# A Nanobody on a Bacillota Phosphoesterase

The target is a phosphoesterase from Bacillota.

Target sequence: MKIGVISDTHGYIDGCLEKLKQIDNLNIIIHLGDYVKDAIKIENELGKKVIYVKGNCDFSENNVEEDKLIEIEGKKIFITHGHLYNVKSDMNRVFYRGKELDADMILFGHSHASMKIESENILILNPGSPTIPRGGSKKSIGIIEIVNGEIKSEIINID

Starting nanobody, numbered sequentially along the chain: QVQLQESGGGLVQAGGSLRLSCAASRSKDKKFMMNWYRQPPGMQRELVATIFPGDFTYYADSVKGRFTISRDRARNTVYLQMNSLKPEDTGVYYCNAYTQDADGYNSNRYWGQGTQVTVSS

This is the structural model for those sequences.
Amino acid sequence: MKIGVISDTHGYIDGCLEKLKQIDNLNIIIHLGDYVKDAIKIENELGKKVIYVKGNCDFSENNVEEDKLIEIEGKKIFITHGHLYNVKSDMNRVFYRGKELDADMILFGHSHASMKIESENILILNPGSPTIPRGGSKKSIGIIEIVNGEIKSEIINID
Amino acid sequence: QVQLQESGGGLVQAGGSLRLSCAASRSKDKKFMMNWYRQPPGMQRELVATIFPGDFTYYADSVKGRFTISRDRARNTVYLQMNSLKPEDTGVYYCNAYTQDADGYNSNRYWGQGTQVTVSS
Repeated sequence: MKIGVISDTHGYIDGCLEKLKQIDNLNIIIHLGDYVKDAIKIENELGKKVIYVKGNCDFSENNVEEDKLIEIEGKKIFITHGHLYNVKSDMNRVFYRGKELDADMILFGHSHASMKIESENILILNPGSPTIPRGGSKKSIGIIEIVNGEIKSEIINID
Repeated sequence: QVQLQESGGGLVQAGGSLRLSCAASRSKDKKFMMNWYRQPPGMQRELVATIFPGDFTYYADSVKGRFTISRDRARNTVYLQMNSLKPEDTGVYYCNAYTQDADGYNSNRYWGQGTQVTVSS
């Protein structure tokens, strides 16, 4: 199972679309918000399922959840834009929310700064922004692969 | 109520090393998420490193490979080993502890007073 992870596209999807098309065997895409409209456009353009949550700029998207706990290949994935957890400052709140939900993965955005932590018991990943990165990050997306219960992840620069 | 006290700051030449300590008092075997932040002169405070309850770690890109966060649970102390120091590492360094109830309803955040690190060229 190969999962694309994107966030904070802010109305500009051409670069990440081009990169997503180059990824062989991409099964599912997760969009972490800002903007939900971009996630819908990506789904239509690629014909692939996109799972999405709303970000701080998506407040008018009344039918979209702020957080989701999903399960793929037996792994629990907590997804959030992260703005409700103050992720620009630290990972304190988002980490404990994932632990409460018994998540195997915590995916968040909002900071526009990519990062990943691969530990034995949890993956924590921010894909950054494919359009307006911050904090010295490059334009990026995330890739997660689940094979025989093993989780692998990568941050891919798209510049 | 947890109290945090930083120590180990000072003046050091570029390329040098310092070890910061953050001693926690009035806590008993708490699984704290512990952070180090720094505030450079005239800038906003920024996260430097995190040690999670499971003792895995995170580092800001600007310090990765040079700084190491570690914990001595017996002494209830967190350390930040800072090697290959650069002038841009100058700032006030703060430790921070974050705790949460097992059920997630209550959380507490504790700050130390800060320790000055000055790296001269």

The structures here are models, and every statement about binding is a computed prediction, not a laboratory measurement.

## Q100Y

The first candidate carries a single mutation in CDR3, Q100Y, which replaces a flexible polar side chain with a large aromatic one. Predicted affinity falls sharply, and the starting design remains the baseline. In that design, Q100 lies against target Y96. With tyrosine there, the model no longer settles on a reliable placement, so no new contacts can be read. A possible reason is size: the rigid ring may not fit where the slimmer glutamine does.

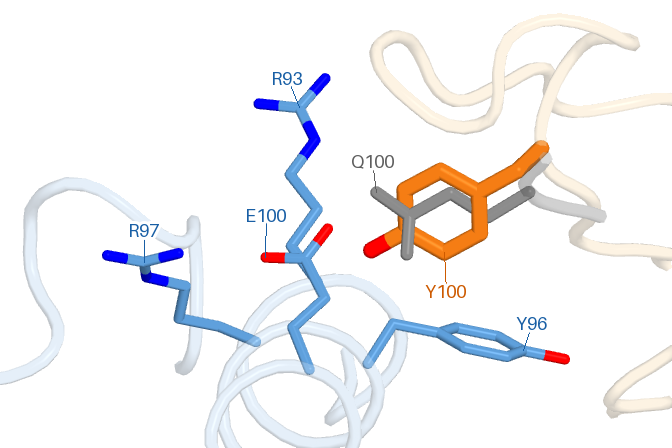
Q100Y, with the old side chain in gray, the new one in orange laid onto the earlier pose, and target residues R93, Y96, R97 and E100 in blue. Only one of the repeated predictions is pictured each time, with dashes for its possible hydrogen bonds; only those that persist from model to model count as bonds in the text.

## F52A + Y98G

Two aromatic side chains are cut back together: F52A in CDR2 and Y98G in CDR3. The pair is expected to reduce affinity greatly, and the baseline is unchanged. Before the change, F52 is buried among target M91, F95, I117 and I124, while Y98 covers target N92, R93 and Y96. Afterwards the binding arrangement is too uncertain to interpret. Losing so much nonpolar and aromatic surface probably weakens the interface, but the candidate cannot say which loss matters more.

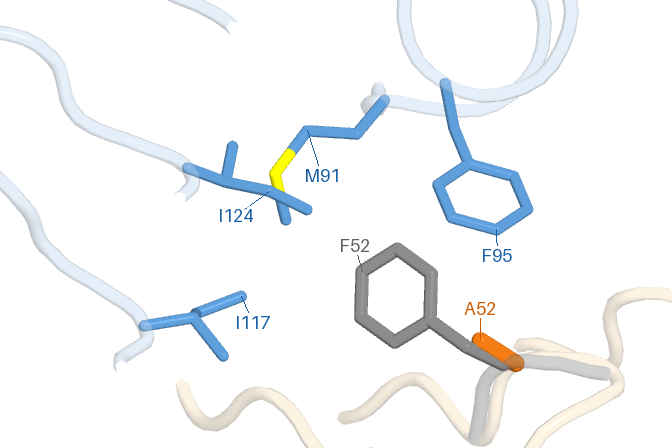
F52A, laid onto the earlier pose, beside target residues M91, F95, I117 and I124.

## M34F + A102L

This candidate enlarges two nonpolar residues, with M34F in CDR1 and A102L in CDR3. Predicted affinity rises, and both mutations enter the baseline. The contacts do not explain the gain. Neither position holds a steady contact with the target before or after the change, and Y98 even gives up its packing against target R93. The benefit may come from better packing within the nanobody itself, though nothing in the interface confirms it.

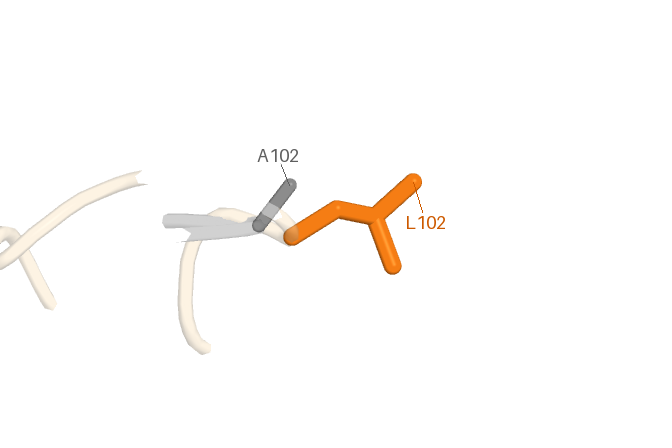
A102L in CDR3, where no target residue is close enough to be drawn.

## R109S

R109S removes a positive charge from CDR3, leaving a short polar side chain. It is expected to reduce affinity by a large margin, so R109 stays. In the current baseline, R109 forms a salt bridge with target D90; S109 has no lasting contact with the target. Two neighbors also lose ground, as Y37 no longer packs against D90 and F56 no longer reaches target I122. The likeliest reason is the loss of a positive charge opposite an acidic residue, which serine cannot replace.

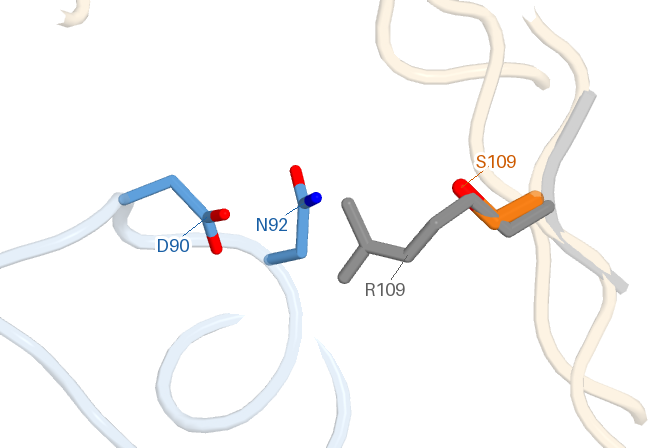
R109S, shown with target residues D90 and N92.

## Y105G

Here a large CDR3 side chain is removed altogether, by the mutation Y105G. Predicted affinity rises, and glycine at 105 joins M34F and A102L in the baseline. Y105 has no steady contact with the target, so little is given up directly. The visible change is next door, where the backbone of G104 gains a hydrogen bond to target E100. Glycine is small and flexible, which may let this stretch of the loop settle closer to the target.

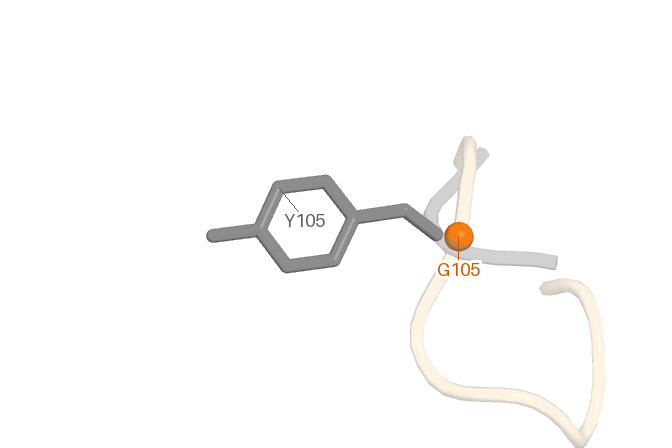
Y105G in CDR3, with no target residue close enough to be drawn.

## Y58L + G104V

The next candidate joins Y58L in CDR2 to G104V in CDR3. Predicted affinity drops steeply, and neither mutation is kept. Y58 packs on target M91, M115 and I117; L58 keeps the last two but loses M91. At the other site, V104 no longer makes the backbone hydrogen bond to target E100, and nearby L102 loses its packing on target K99. Leucine offers less surface than tyrosine, and valine is bulkier than glycine, so either change could be harmful. Made together, they cannot be ranked.

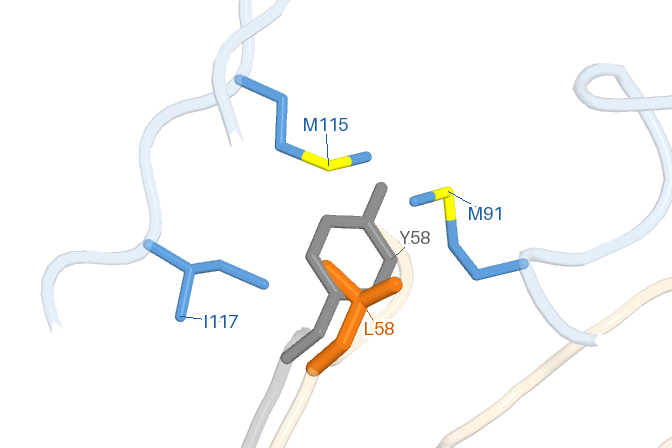
Y58L, shown with target residues M91, M115 and I117.

## N35T

N35T makes a modest change in CDR1, from one small polar side chain to another. Even so, predicted affinity falls, though not drastically, and N35 is retained. The asparagine hydrogen-bonds to target N92, whereas T35 only grazes that residue. Y37 also loses its packing on target D90. Threonine is polar but shorter and lacks the amide group, which probably explains why it does not recover the bond.

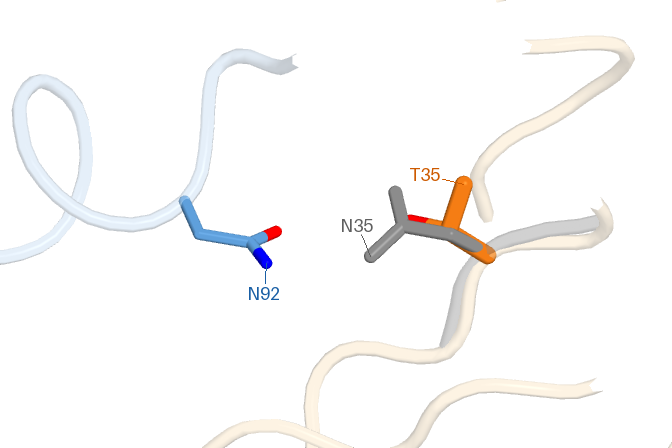
N35T, shown with target residue N92.

## K31Q + F52S

This candidate combines K31Q in CDR1 with F52S in CDR2. The result is a large predicted loss of affinity, and the baseline stands. K31 contributes a hydrogen bond from its backbone to target Y96, an interaction that does not depend directly on the lysine side chain. F52 fills the nonpolar site formed by target M91, F95, I117 and I124. The model gives no dependable arrangement for the double mutant. Placing small, polar serine against that greasy surface is a plausible cause, but a contribution from K31Q cannot be excluded.

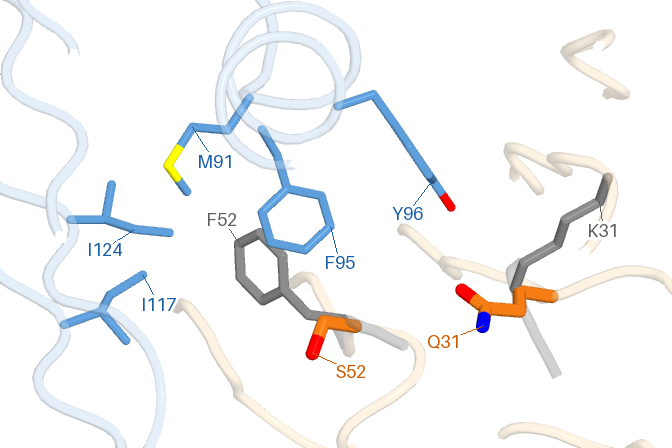
F52S and K31Q, laid onto the earlier pose, with target residues M91, F95, Y96, I117 and I124.

## P53M

A compact, rigid CDR2 residue gives way to a long, flexible one in P53M. Predicted affinity falls, and proline is kept. The contacts alone would suggest the reverse: P53 packs only on target F95, while M53 touches F95, Y96 and K99. More contact is therefore not automatically better. One possible cost is that flexible methionine must be held in place on binding, whereas proline is already constrained.

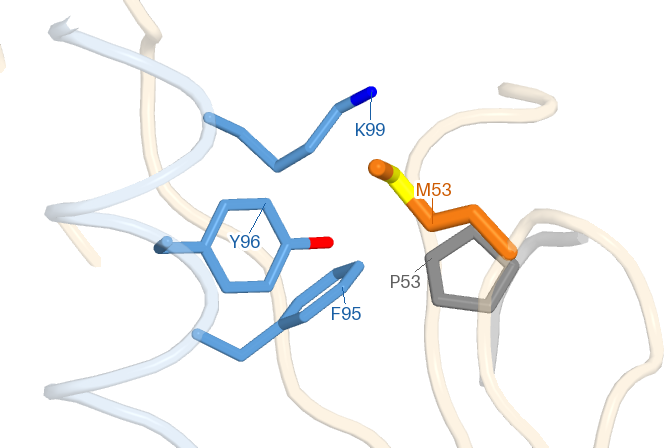
P53M, shown with target residues F95, Y96 and K99.

## Q100K + R109S

Two CDR3 positions seen earlier return together, as Q100K and R109S. This time predicted affinity rises, and both mutations are carried forward. K100 keeps the packing on target Y96 and adds both packing and a salt bridge with target E100. That gain comes as the G104 backbone loses its hydrogen bond to the same glutamate. In this baseline R109 merely brushes target N92 and no longer pairs with D90, so serine has less to lose than it did before. The new pairing of opposite charges at E100 is the likely source of the improvement, although the two mutations are not tested apart here.

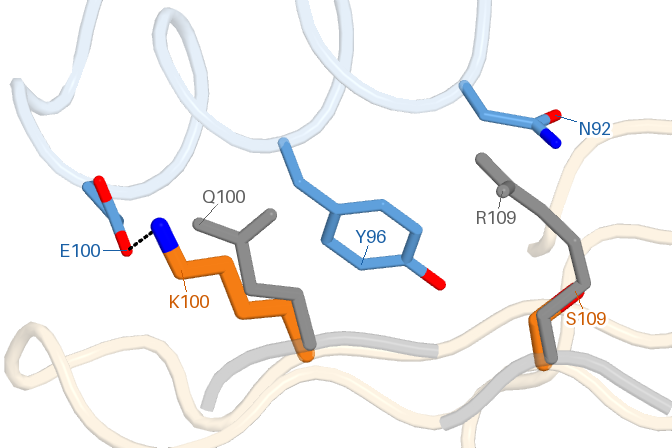
Q100K and R109S, shown with target residues N92, Y96 and E100.

## N35Y + F52L

N35Y in CDR1 and F52L in CDR2 are introduced together, one adding a large ring and the other removing one. The combination is expected to reduce affinity severely, and the baseline is unchanged. It puts at risk the hydrogen bond from N35 to target N92 and the packing of F52 on target M91, F95, I117 and I124. What replaces them is unclear, because the predicted placement is unreliable. Tyrosine may be too large for position 35, and leucine, though nonpolar, lacks the aromatic ring of phenylalanine. The fault could lie with either.

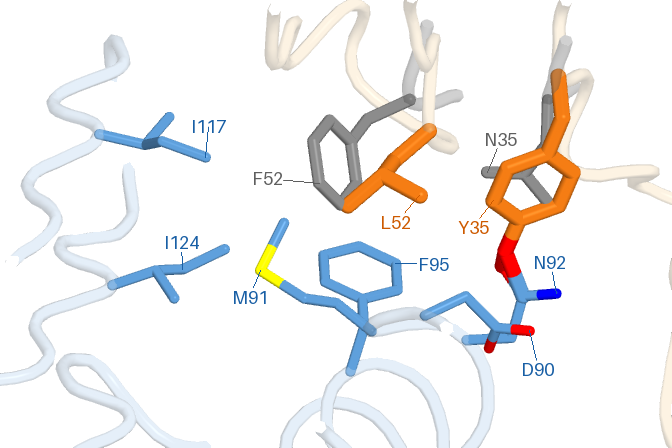
F52L and N35Y, shown with target residues D90, M91, N92, F95, I117 and I124.

## N35Q + P53L

Another pair joins CDR1 and CDR2: N35Q, which lengthens the side chain while keeping its amide, and P53L, which replaces proline with a larger nonpolar residue. Predicted affinity again falls heavily, and both original residues remain. N35 bonds to target N92 and P53 packs on target F95, but the double mutant yields no trustworthy contacts. The extra length of glutamine may misplace its amide, and leucine gives up the rigidity of proline. How much each contributes stays unresolved.

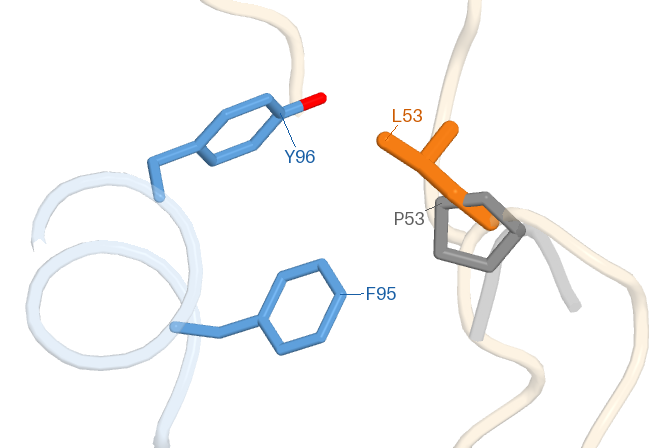
P53L, shown with target residues F95 and Y96.

## F52M + T99Y

F52M in CDR2 is paired with T99Y in CDR3. Predicted affinity falls far below that of the baseline, which is retained. M52 still packs on target M91, F95 and I124 but loses I117. Y99 makes no more of target Y96 than the slight touch T99 already had. Elsewhere, the M33 backbone gains a hydrogen bond to Y96, while M33 loses its packing on M91 and F56 loses F95. Methionine is nonpolar but not aromatic, so it may fill the site less well than phenylalanine. With T99Y also present, that remains a suggestion.

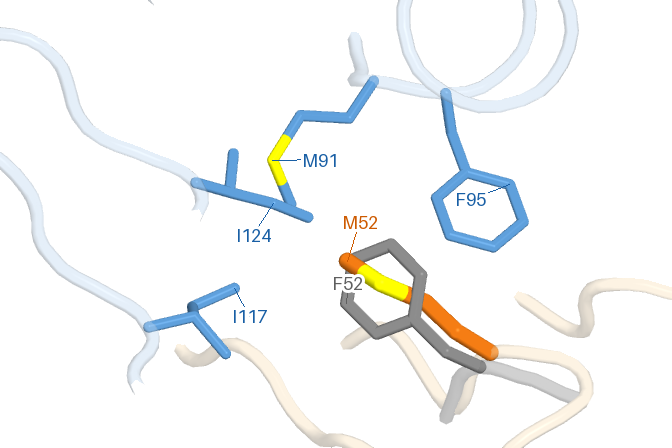
F52M, shown with target residues M91, F95, I117 and I124.

## M33V + Y58M

The nonpolar face is altered at two points, M33V in CDR1 and Y58M in CDR2. Predicted affinity is much lower, and the baseline holds. M33 spans target M91, N92, F95 and Y96, while Y58 covers target M91, M115 and I117. No clear arrangement emerges for the variant. Valine is shorter than methionine and may not reach as far, and methionine lacks the aromatic ring of tyrosine. The two effects cannot be separated.

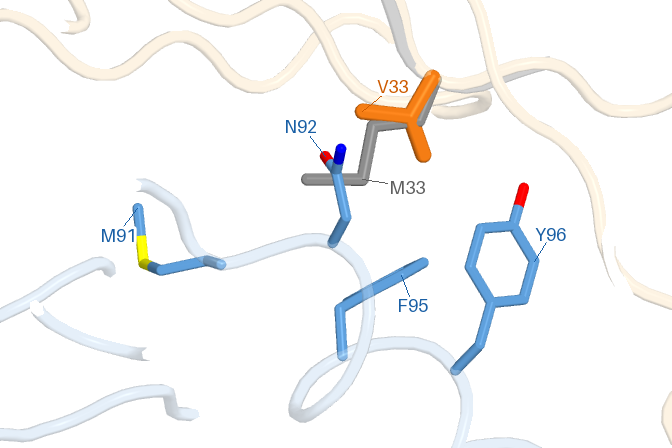
M33V, laid onto the earlier pose, with target residues M91, N92, F95 and Y96.

## N35E

N35E, made alone, introduces a negative charge into CDR1. It is expected to reduce affinity strongly, and asparagine stays. The hydrogen bond between N35 and target N92 can no longer be relied on, since the modeled binding arrangement becomes uncertain. Acidic target D90 lies nearby, so repulsion between like charges is a reasonable explanation, perhaps along with the longer side chain.

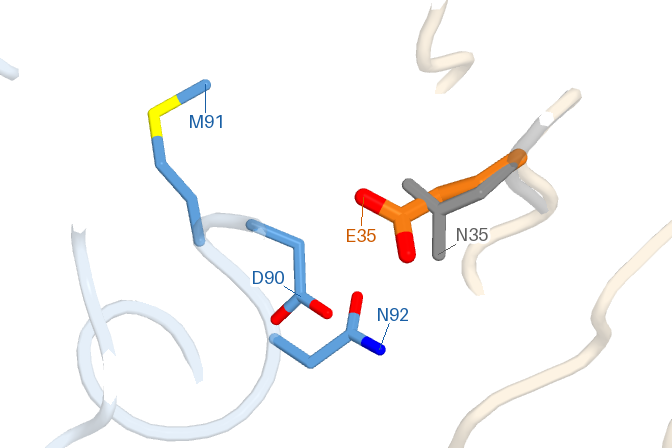
N35E, laid onto the earlier pose, with target residues D90, M91 and N92.

## N35H + T99F

The last candidate combines N35H in CDR1 with T99F in CDR3. Predicted affinity falls, though less severely than with N35E, and neither mutation is adopted. H35 keeps the hydrogen bond to target N92 and packs on it as well, while F99 still only skims target Y96. The losses lie elsewhere: M33 leaves M91, Y37 leaves D90, and K100 no longer packs on E100. The larger histidine ring may disturb its surroundings even while preserving its own bond, but T99F could share the blame.

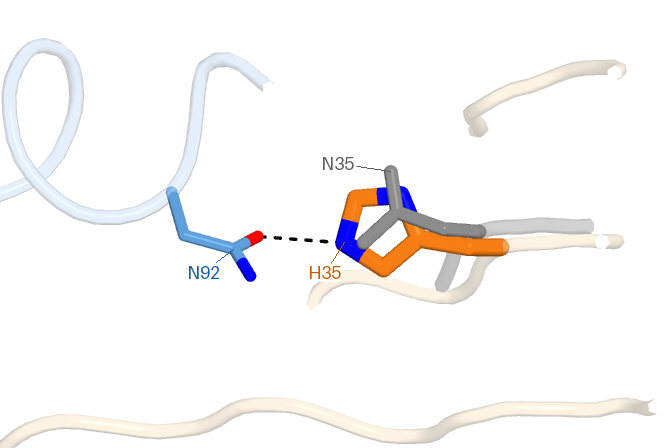
N35H, shown with target residue N92.

## The Best Design

The best design is the baseline left standing: the starting nanobody with M34F + Q100K + A102L + Y105G + R109S. Its predicted affinity is far higher than that of the starting design.

Best design sequence: QVQLQESGGGLVQAGGSLRLSCAASRSKDKKFMFNWYRQPPGMQRELVATIFPGDFTYYADSVKGRFTISRDRARNTVYLQMNSLKPEDTGVYYCNAYTKDLDGGNSNSYWGQGTQVTVSS

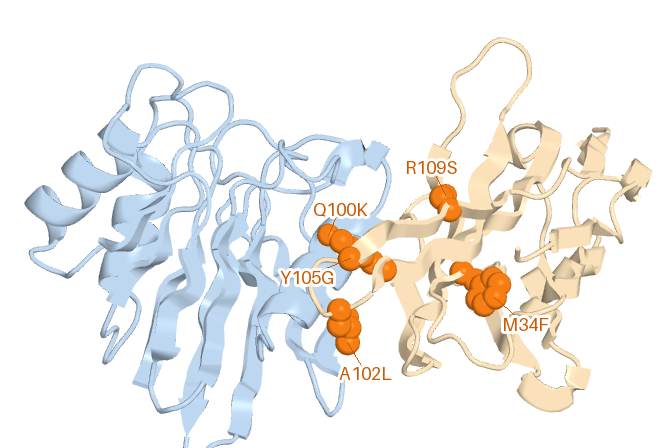
The whole complex, with the target in pale blue, the nanobody in pale orange, and the side chains that differ from the start as orange spheres.

## What This Target Wants from a Binder

The predictions favor a nonpolar, largely aromatic center with well-placed polar groups around it. In CDR2, F52, F56 and Y58 cover a surface built mainly from target M91, F95, M115, I117, I122 and I124. At 52, alanine, serine, leucine and methionine all accompany large predicted losses, so phenylalanine is the safest choice, although each was tested beside another mutation. The same caution applies to Y58, where leucine and methionine fare badly in pairs, and to M33, whose reach across M91, N92, F95 and Y96 favors a long nonpolar side chain. F56 was never varied; its contacts alone argue for keeping it.

Position 35 favors asparagine, which is small and able to hydrogen-bond to target N92. Threonine and glutamate are each predicted to be worse on their own, and tyrosine, glutamine and histidine are worse in combinations. Position 53 favors compact proline: methionine loses predicted affinity despite making more contacts.

In CDR3, position 100 favors a flexible, positively charged side chain that can pair with target E100, while bulky tyrosine is best avoided. The value of R109 depends on its setting. Serine is costly when arginine pairs with target D90, but is tolerated alongside Q100K once that pairing is gone. Glycine is favored at 105, while M34F and A102L are worth keeping as a pair, even though their contacts do not explain the gain.

Above all, the predictions advise against trimming or adding polarity to the nonpolar center, placing negative charge near D90, and judging a mutation by its number of contacts alone.